How do you grip a protein surface made largely of loops, where glycines and prolines offer little side chain to hold and charged residues sit beside greasy ones? That was the problem posed by a site on squamosa promoter-binding protein 15 from Catenulispora. A partner had to cover nonpolar surface without stranding polar groups away from water.

The target sequence, possibly a single domain of the protein: MSHLTDIMVSVGFPDQPTVEALSRWIDEEAPVRGVGGPVEGRWVGNLAETTGPRTQWGGGKAPGCVVFAGTLNHVDIGGLLAHIASVQWRAPEVLQVFVLDEYDTVFQVWMFQDGRLCPMIGPRAEPPARQA

The starting design, a 91-residue minibinder: NVKTEEIEFEVGDLLVIIDAEIDDGKVELTVKVYSEDSDEPEVYIIGNDEAEKIKEMMDEVEEKYDLNDEDSERLLSFVVRMMLWMLRFYR

Predicted complex (target, then binder):
Amino acid sequence: MSHLTDIMVSVGFPDQPTVEALSRWIDEEAPVRGVGGPVEGRWVGNLAETTGPRTQWGGGKAPGCVVFAGTLNHVDIGGLLAHIASVQWRAPEVLQVFVLDEYDTVFQVWMFQDGRLCPMIGPRAEPPARQA
Amino acid sequence: NVKTEEIEFEVGDLLVIIDAEIDDGKVELTVKVYSEDSDEPEVYIIGNDEAEKIKEMMDEVEEKYDLNDEDSERLLSFVVRMMLWMLRFYR
């Protein structure tokens, strides 16, 4: 029986190689729901880049972010988030992870606050915009 | 205040490191291209108003290493995107 979870990860450009590595890790090592680790022969999926040149072409500007997304089957969401939290991001302050499990109706957003990857709830939970 | 950032990535068989520095809204990229054939990288220094230097770098790297279209697009994209990230994020 499938259990699908939609994942989007948005990062700043210096983390393009970082999120590419995350996609490879998901493809090879993602933890399976109920097991808490990878299971040989049970592919969870991977993430693909959605912010390619065709969405931003039209001048000398480039996207402000890098977004990788995918639909993962039987992923242990807690394990995935723990791994993302353990990655050495170049710009963690702009990282956003959007999670939509098939039993939910809206995405939940996770962002770093005080060095921890936290779910964003209500207005108080949202970090302030980057000051100039 | 001077801010710095670095990105390391592969383009075909090449390893590319871009070191970026921004001071008072002026960005300078140092692009280092490493290959298996040499211990020393090809080095390109590109300021934020020097688009001609980007083209010169691309022409040289494409010719020297016979880059296919995909690799050329990746190298160009990363250089341009690193420049714009520095201008937007750190200004």

Every structure here was modelled, and every effect on binding was judged from a computed interface rather than measured.

The binder initially met the target with its first strand and second helix. From the helix, Phe78, Arg81, Met82 and Trp85 gathered around the target's Phe13, while on the strand, Glu5 and Glu6 engaged the target's Arg90. Each step mutated the current lead, meaning the best design up to that point.

The first step changed Phe9 to Gln and Arg81 to Asn, and was predicted to impair binding severely. Phe9 had only grazed the target's Pro17, but Arg81 had rested on target Phe13, formed a salt bridge with Glu49 and hydrogen-bonded to the backbone of Cys65. Asparagine is short and neutral, so it probably could not replace those interactions. The variant had no reliable placement on the target.

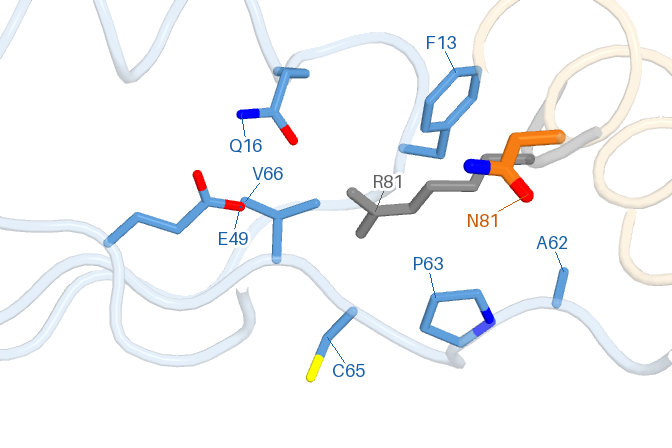
Binder Arg81 to Asn, with the old side chain in gray, the new one in orange and target residues including Phe13, Glu49 and Cys65 in blue. The close-ups each come from a single predicted structure, whose polar contacts are dashed; the description keeps to bonds found in a majority of the models.

Next came Leu84 to Ser and Trp85 to Phe, together predicted to improve binding. Ser84 only brushed the target's Ala62, against which leucine had packed. Phe85 kept tryptophan's contacts with target Gly12, Pro14 and Ala91 but gave up Phe13. Elsewhere, the binder's Met82 reached target Pro14, and its Arg88 and Phe89 reached target Gly64, although Arg74 lost its salt bridge to target Glu20. Smaller side chains may have let the helix settle against the loops. This became the current lead.

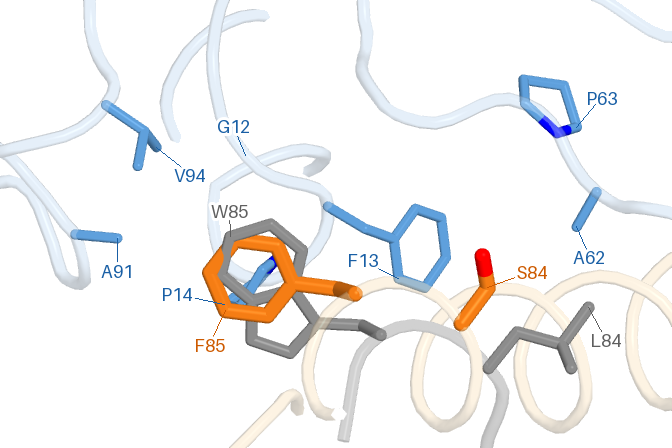
Trp85 to Phe and Leu84 to Ser, near target Gly12, Phe13, Pro14 and Ala62.

Mutating Glu6 to Ala and Val80 to Thr was predicted to impair binding. Position 6 kept its backbone hydrogen bond to target Arg90, and position 80 still skimmed target Ala62, so the local contacts did not explain the result. The strand may have shifted, since Glu5 and Ile7 lost their packing against the target's Pro14 and Pro17, respectively.

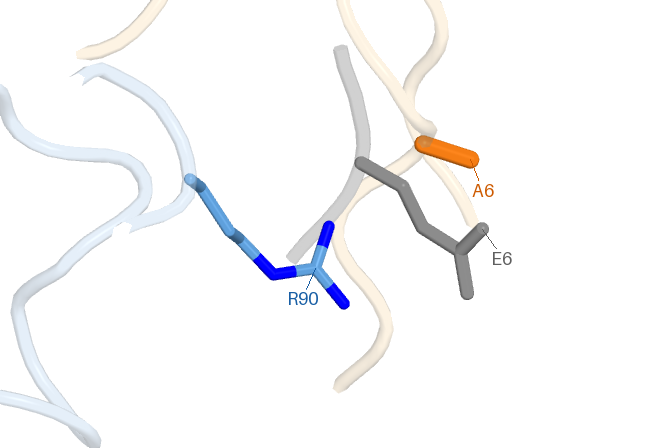
Glu6 to Ala, beside target Arg90.

Ile7 to Ser with Arg81 to Gln was predicted to impair binding greatly. In the current lead, Ile7 lay against target Phe13 and Pro17, while Arg81 touched target Phe13 and Pro63 and bonded to the Cys65 backbone. No convincing complex emerged, perhaps because nonpolar surface and a positive charge were removed together.

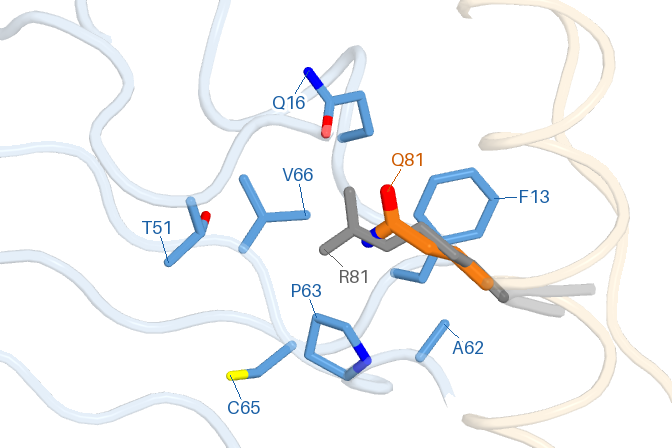
Arg81 to Gln, among target Phe13, Pro63 and Cys65.

The fifth step paired Glu8 to Tyr with Phe85 to Ile and was predicted to impair binding sharply, leaving the binder's position uncertain. Glu8 had hardly touched target Pro17, whereas Phe85 had covered target Gly12, Pro14 and Ala91. A flat ring can lie against glycine backbone and proline in a way that branched isoleucine may not.

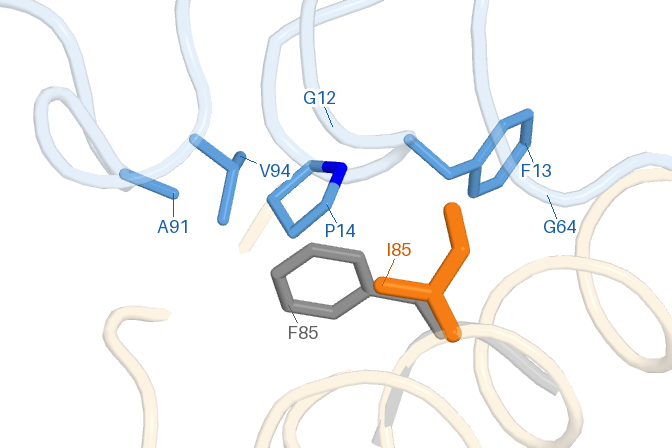
Phe85 to Ile, overlaid on the earlier design's pose, with target Gly12, Pro14 and Ala91.

With Glu6 to Lys and Phe89 to Tyr, binding was predicted to stay about the same. The backbone hydrogen bond from position 6 to target Arg90 survived the charge reversal, as a main-chain interaction can. Tyr89 retained the packing against target Gly64 and Val94 and added a hydrogen bond to the Gly64 backbone. The pair brought no net gain and was not kept.

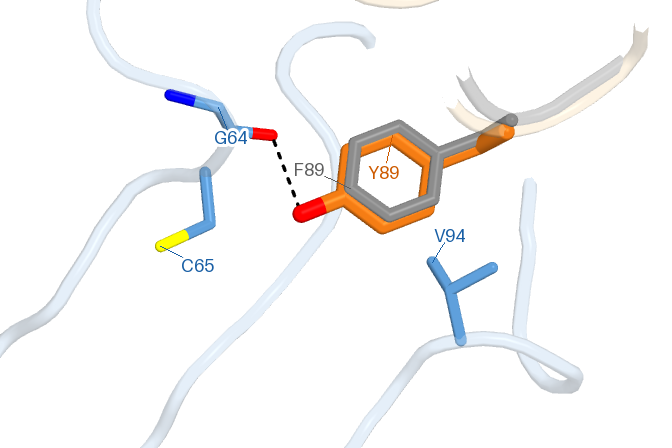
Phe89 to Tyr, near target Gly64, Cys65 and Val94.

Changing Ile7 to Met and Phe85 to Ile was predicted to impair binding heavily. Ile7 had contacted target Phe13 and Pro17, and Phe85 the neighbouring Gly12 and Pro14, but the variant could not be placed with confidence. Isoleucine at 85 had now fared badly with two different partners, which cast suspicion on the loss of the ring.

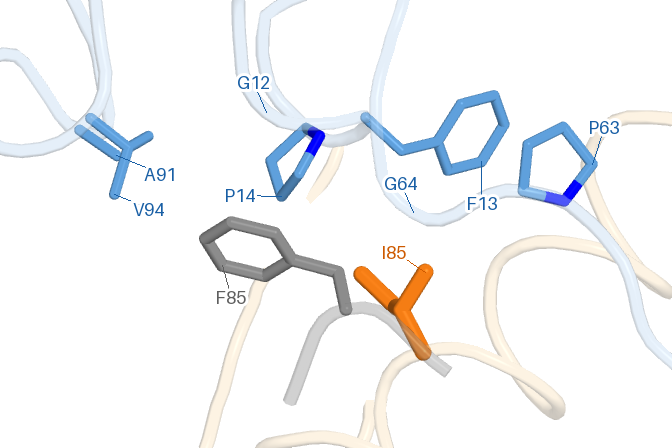
Phe85 to Ile, with target Gly12, Phe13, Pro14 and Val94.

Glu6 to Tyr and Arg88 to Phe followed, and were predicted to impair binding by a wide margin. The original residues had supplied the backbone bond to target Arg90 and packing against target Gly64, respectively. Rigid rings may fit poorly where flexible, charged chains had been, but there was no trustworthy complex in which to check.

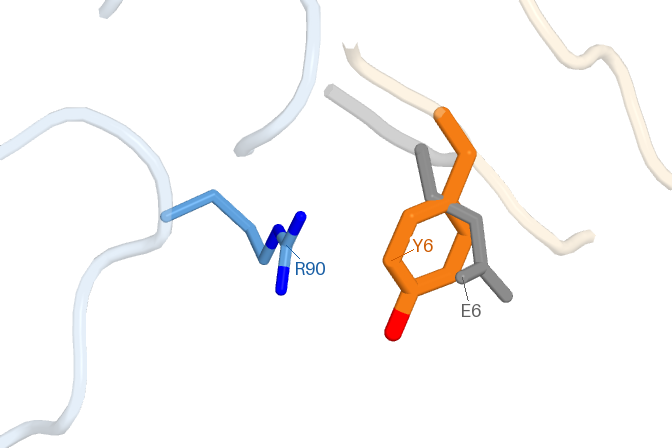
Glu6 to Tyr, next to target Arg90.

In the ninth step, Glu5 to Leu and Phe78 to Asn were predicted to improve binding. Both positions actually made less contact: Leu5 only grazed target Pro14 and Arg90, where glutamate had packed, and Asn78 kept target Phe13 but lost Gln16. The benefit may have arisen elsewhere, as the binder's Lys3 and Glu8 formed salt bridges with target Glu93 and Arg90, and Phe85 reached target Phe13. Although Ile7 left target Pro17 and Arg81 lost its bond to target Cys65, this design became the current lead.

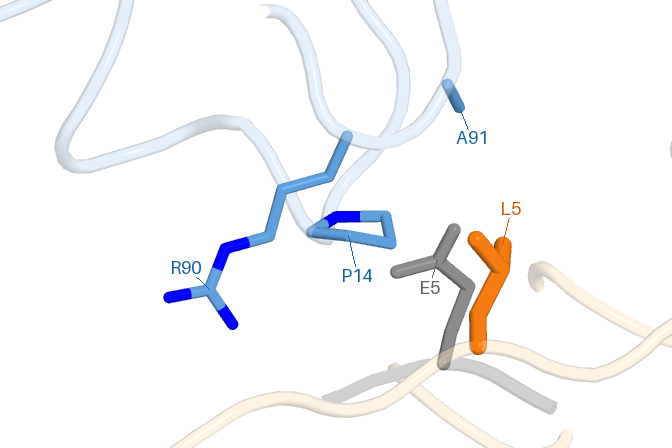
Glu5 to Leu, beside target Pro14, Arg90 and Ala91.

Two valine mutations, Arg81 to Val and Phe89 to Val, were predicted to impair binding severely. Arg81 had spanned target Phe13 and Pro63, and Phe89 had bridged target Gly64 and Val94. Valine was probably too short for either job, and no dependable binding arrangement appeared.

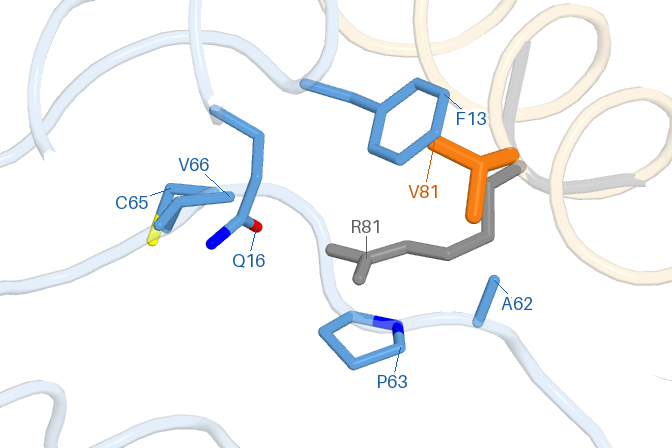
Arg81 to Val, superimposed on the earlier design's pose, with target Phe13 and Pro63.

The combination of Leu5 to Arg, Arg81 to Ile and Tyr90 to Thr was predicted to impair binding drastically, with no clear docking position. Leu5 had made only glancing contacts, but the binder's Tyr90 had both packed against and hydrogen-bonded to target Glu93. Threonine would struggle to reach as far, as would isoleucine in Arg81's place across target Phe13 and Pro63.

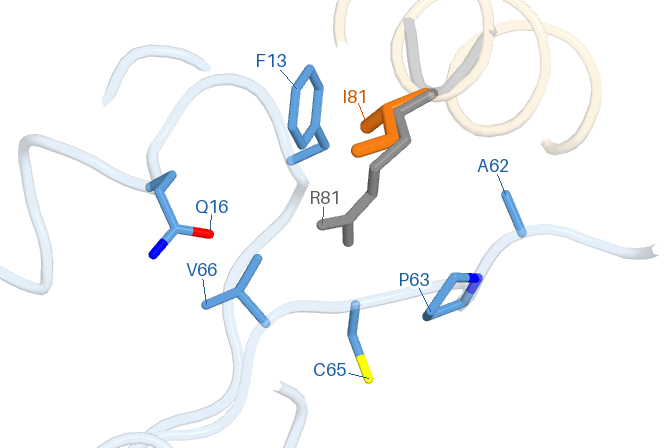
Arg81 to Ile, laid over the earlier design's pose, near target Phe13, Ala62 and Pro63.

Asn78 to Phe, Phe85 to Leu and Arg88 to Ala were together predicted to impair binding greatly, and the modelled complex was unreliable. Phenylalanine at 78 had already sat against target Phe13 in earlier leads. The likelier culprits were therefore the loss of Phe85's ring from target Gly12, Phe13, Pro14 and Val94, and of Arg88's reach to target Gly64.

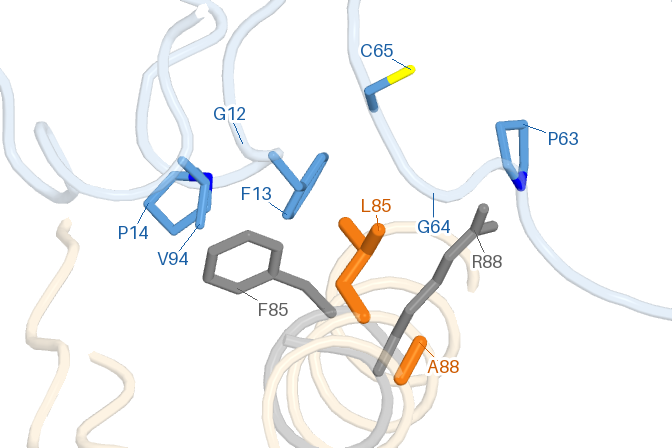
Phe85 to Leu and Arg88 to Ala, overlaid on the earlier design's pose, with target Gly12, Pro14 and Gly64.

The next pair, Asn78 to Tyr and Ser84 to Leu, was predicted to impair binding. The added bulk found no new partners: Tyr78 met target Phe13 as asparagine had, and Leu84, like serine, merely brushed target Ala62. The binder's Glu8 lost its salt bridge to target Arg90, which may have contributed.

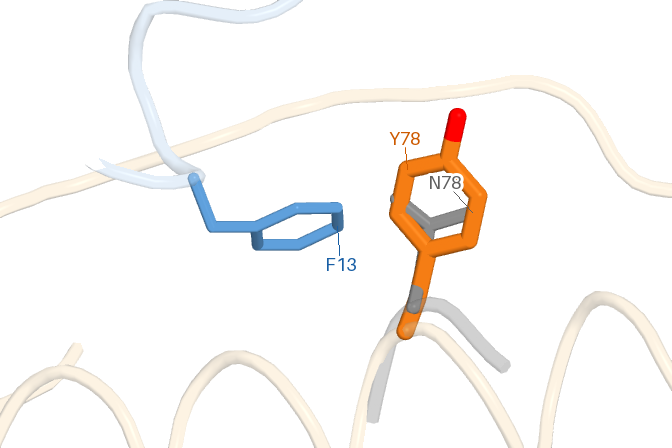
Asn78 to Tyr, beside target Phe13.

Swapping Lys3 to Tyr and Met82 to Phe was predicted to impair binding. Lysine's salt bridge to target Glu93 disappeared, and the neutral tyrosine found no lasting contact. Phe82 preserved methionine's packing against target Phe13 and Pro14, but its stiffer shape may have disturbed its neighbours: Arg81 left target Pro63. Glu8 also lost its pairing with target Arg90.

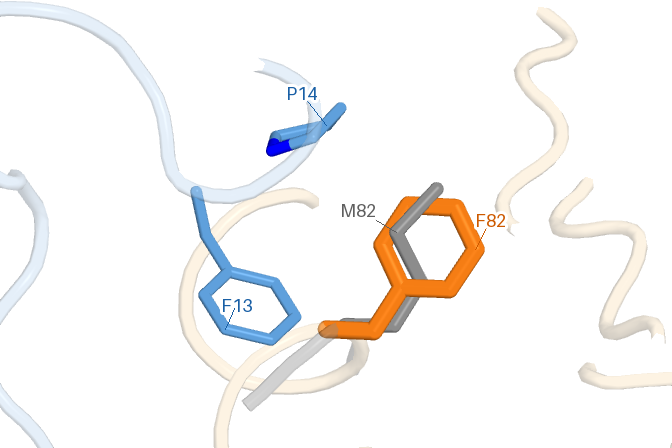
Met82 to Phe, with target Phe13 and Pro14.

Glu6 to Gln, Arg88 to Asp and Tyr90 to Leu came next and were predicted to impair binding sharply. Position 6 lost its backbone bond to target Arg90, Asp88 fell away from target Gly64, and Leu90, lacking tyrosine's hydroxyl, no longer held target Glu93. The Lys3 salt bridge went too. New packing by Phe85 on target Ala91 and Phe89 on target Glu93 apparently could not compensate.

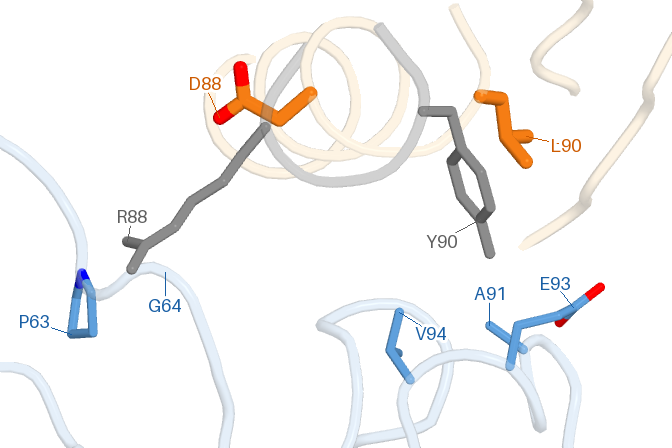
Tyr90 to Leu and Arg88 to Asp, near target Gly64, Glu93 and Val94.

A step combining Arg81 to Val, Phe85 to Trp and Tyr90 to Glu was predicted to impair binding heavily and gave no credible placement. Tryptophan had occupied Phe85's patch in the starting design, so it was unlikely to be the whole cause. Valine probably forfeited arginine's reach to target Phe13 and Pro63, while Glu90 put a negative charge where tyrosine had bonded to the target's acidic Glu93.

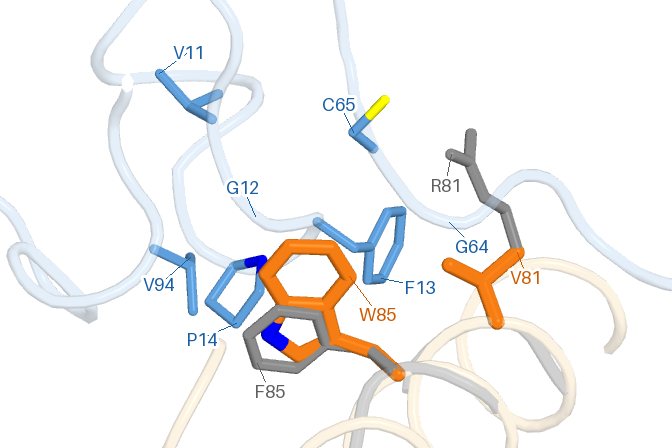
Phe85 to Trp and Arg81 to Val, superimposed on the earlier design's pose, with target Gly12, Phe13 and Pro14.

Ile7 to Thr, Arg81 to Lys and Phe89 to Tyr were jointly predicted to improve binding. Where Ile7 had packed only against target Pro14, Thr7 also touched Phe13 and hydrogen-bonded to the target's Pro14 backbone and Arg90. Lys81, still long and positive, kept target Phe13 and Pro63. Tyr89 stayed on target Val94 and traded packing against Gly64 for a hydrogen bond to its backbone. The new polar contacts plausibly helped, though no mutation was tested alone. All three were carried forward, despite the loss of the Glu8 salt bridge.

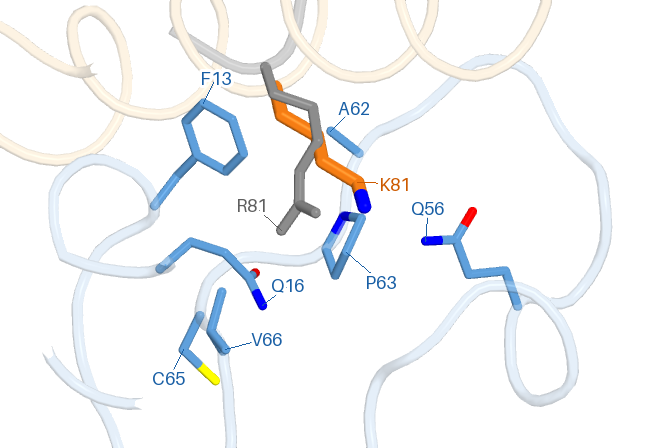
Arg81 to Lys, among target Phe13, Ala62 and Pro63.

Mutating Lys3 to Tyr, Thr7 to Val and Lys81 to Trp was predicted to impair binding severely, and no well-defined complex resulted. The mutations removed the charge that paired with target Glu93 and the hydroxyl near target Pro14 and Arg90, and put a broad ring where lysine had lain across target Phe13 and Pro63. Any of these could have mattered.

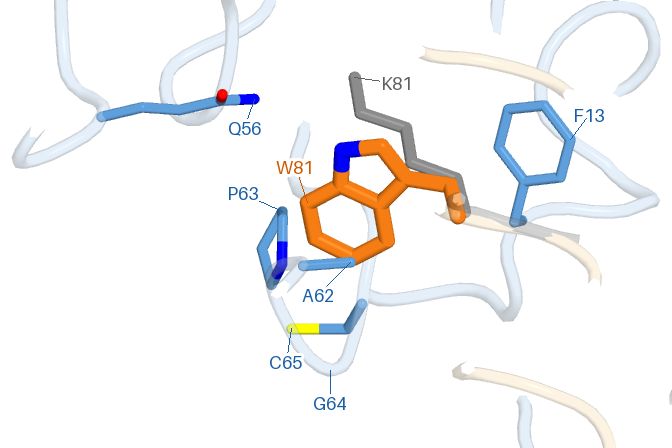
Lys81 to Trp, laid over the earlier design's pose, with target Phe13, Ala62 and Pro63.

The best design overall came from the seventeenth step and was predicted to bind far better than the start, with a confidently modelled interface. It carried Glu5 to Leu, Ile7 to Thr, Phe78 to Asn, Arg81 to Lys, Leu84 to Ser, Trp85 to Phe and Phe89 to Tyr.

Its sequence: NVKTLETEFEVGDLLVIIDAEIDDGKVELTVKVYSEDSDEPEVYIIGNDEAEKIKEMMDEVEEKYDLNDEDSERLLSNVVKMMSFMLRYYR

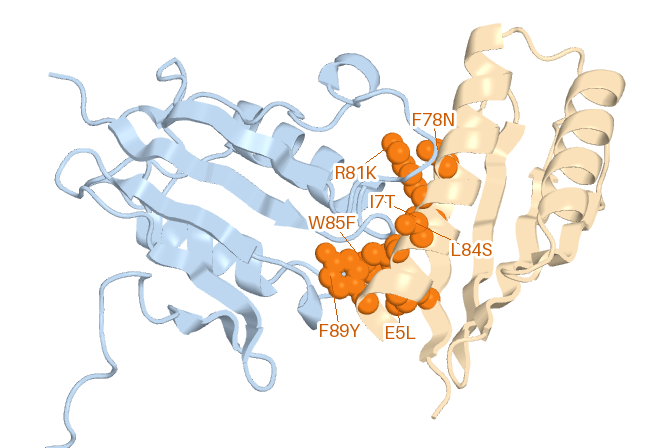
The whole final complex, with the target in pale blue, the binder in pale orange and side chains that differ from the start as orange spheres.

Because mutations always came in groups, the preferences at single positions remain inferences. The predictions favored a helix gathered around the target's Phe13 and Pro14, with a long, positive lysine or arginine at binder position 81, flexible methionine at 82 and an aromatic ring at 85, phenylalanine in the best designs. Modest polar residues sufficed at 78 and 84. Around that core, they favored Arg88 and Tyr89 against target Gly64, Lys3 and Tyr90 holding target Glu93, and a strand tied to target Arg90 through the backbone at position 6 and a threonine at 7.

They disfavored neutral replacements at binder position 81, aliphatic side chains at 85, renewed bulk at 78 and 84 together, and the loss of Arg88 or either partner of target Glu93. On this loop-rich surface, the predictions favored reach, flat packing and well-placed hydrogen bonds over added hydrophobic bulk.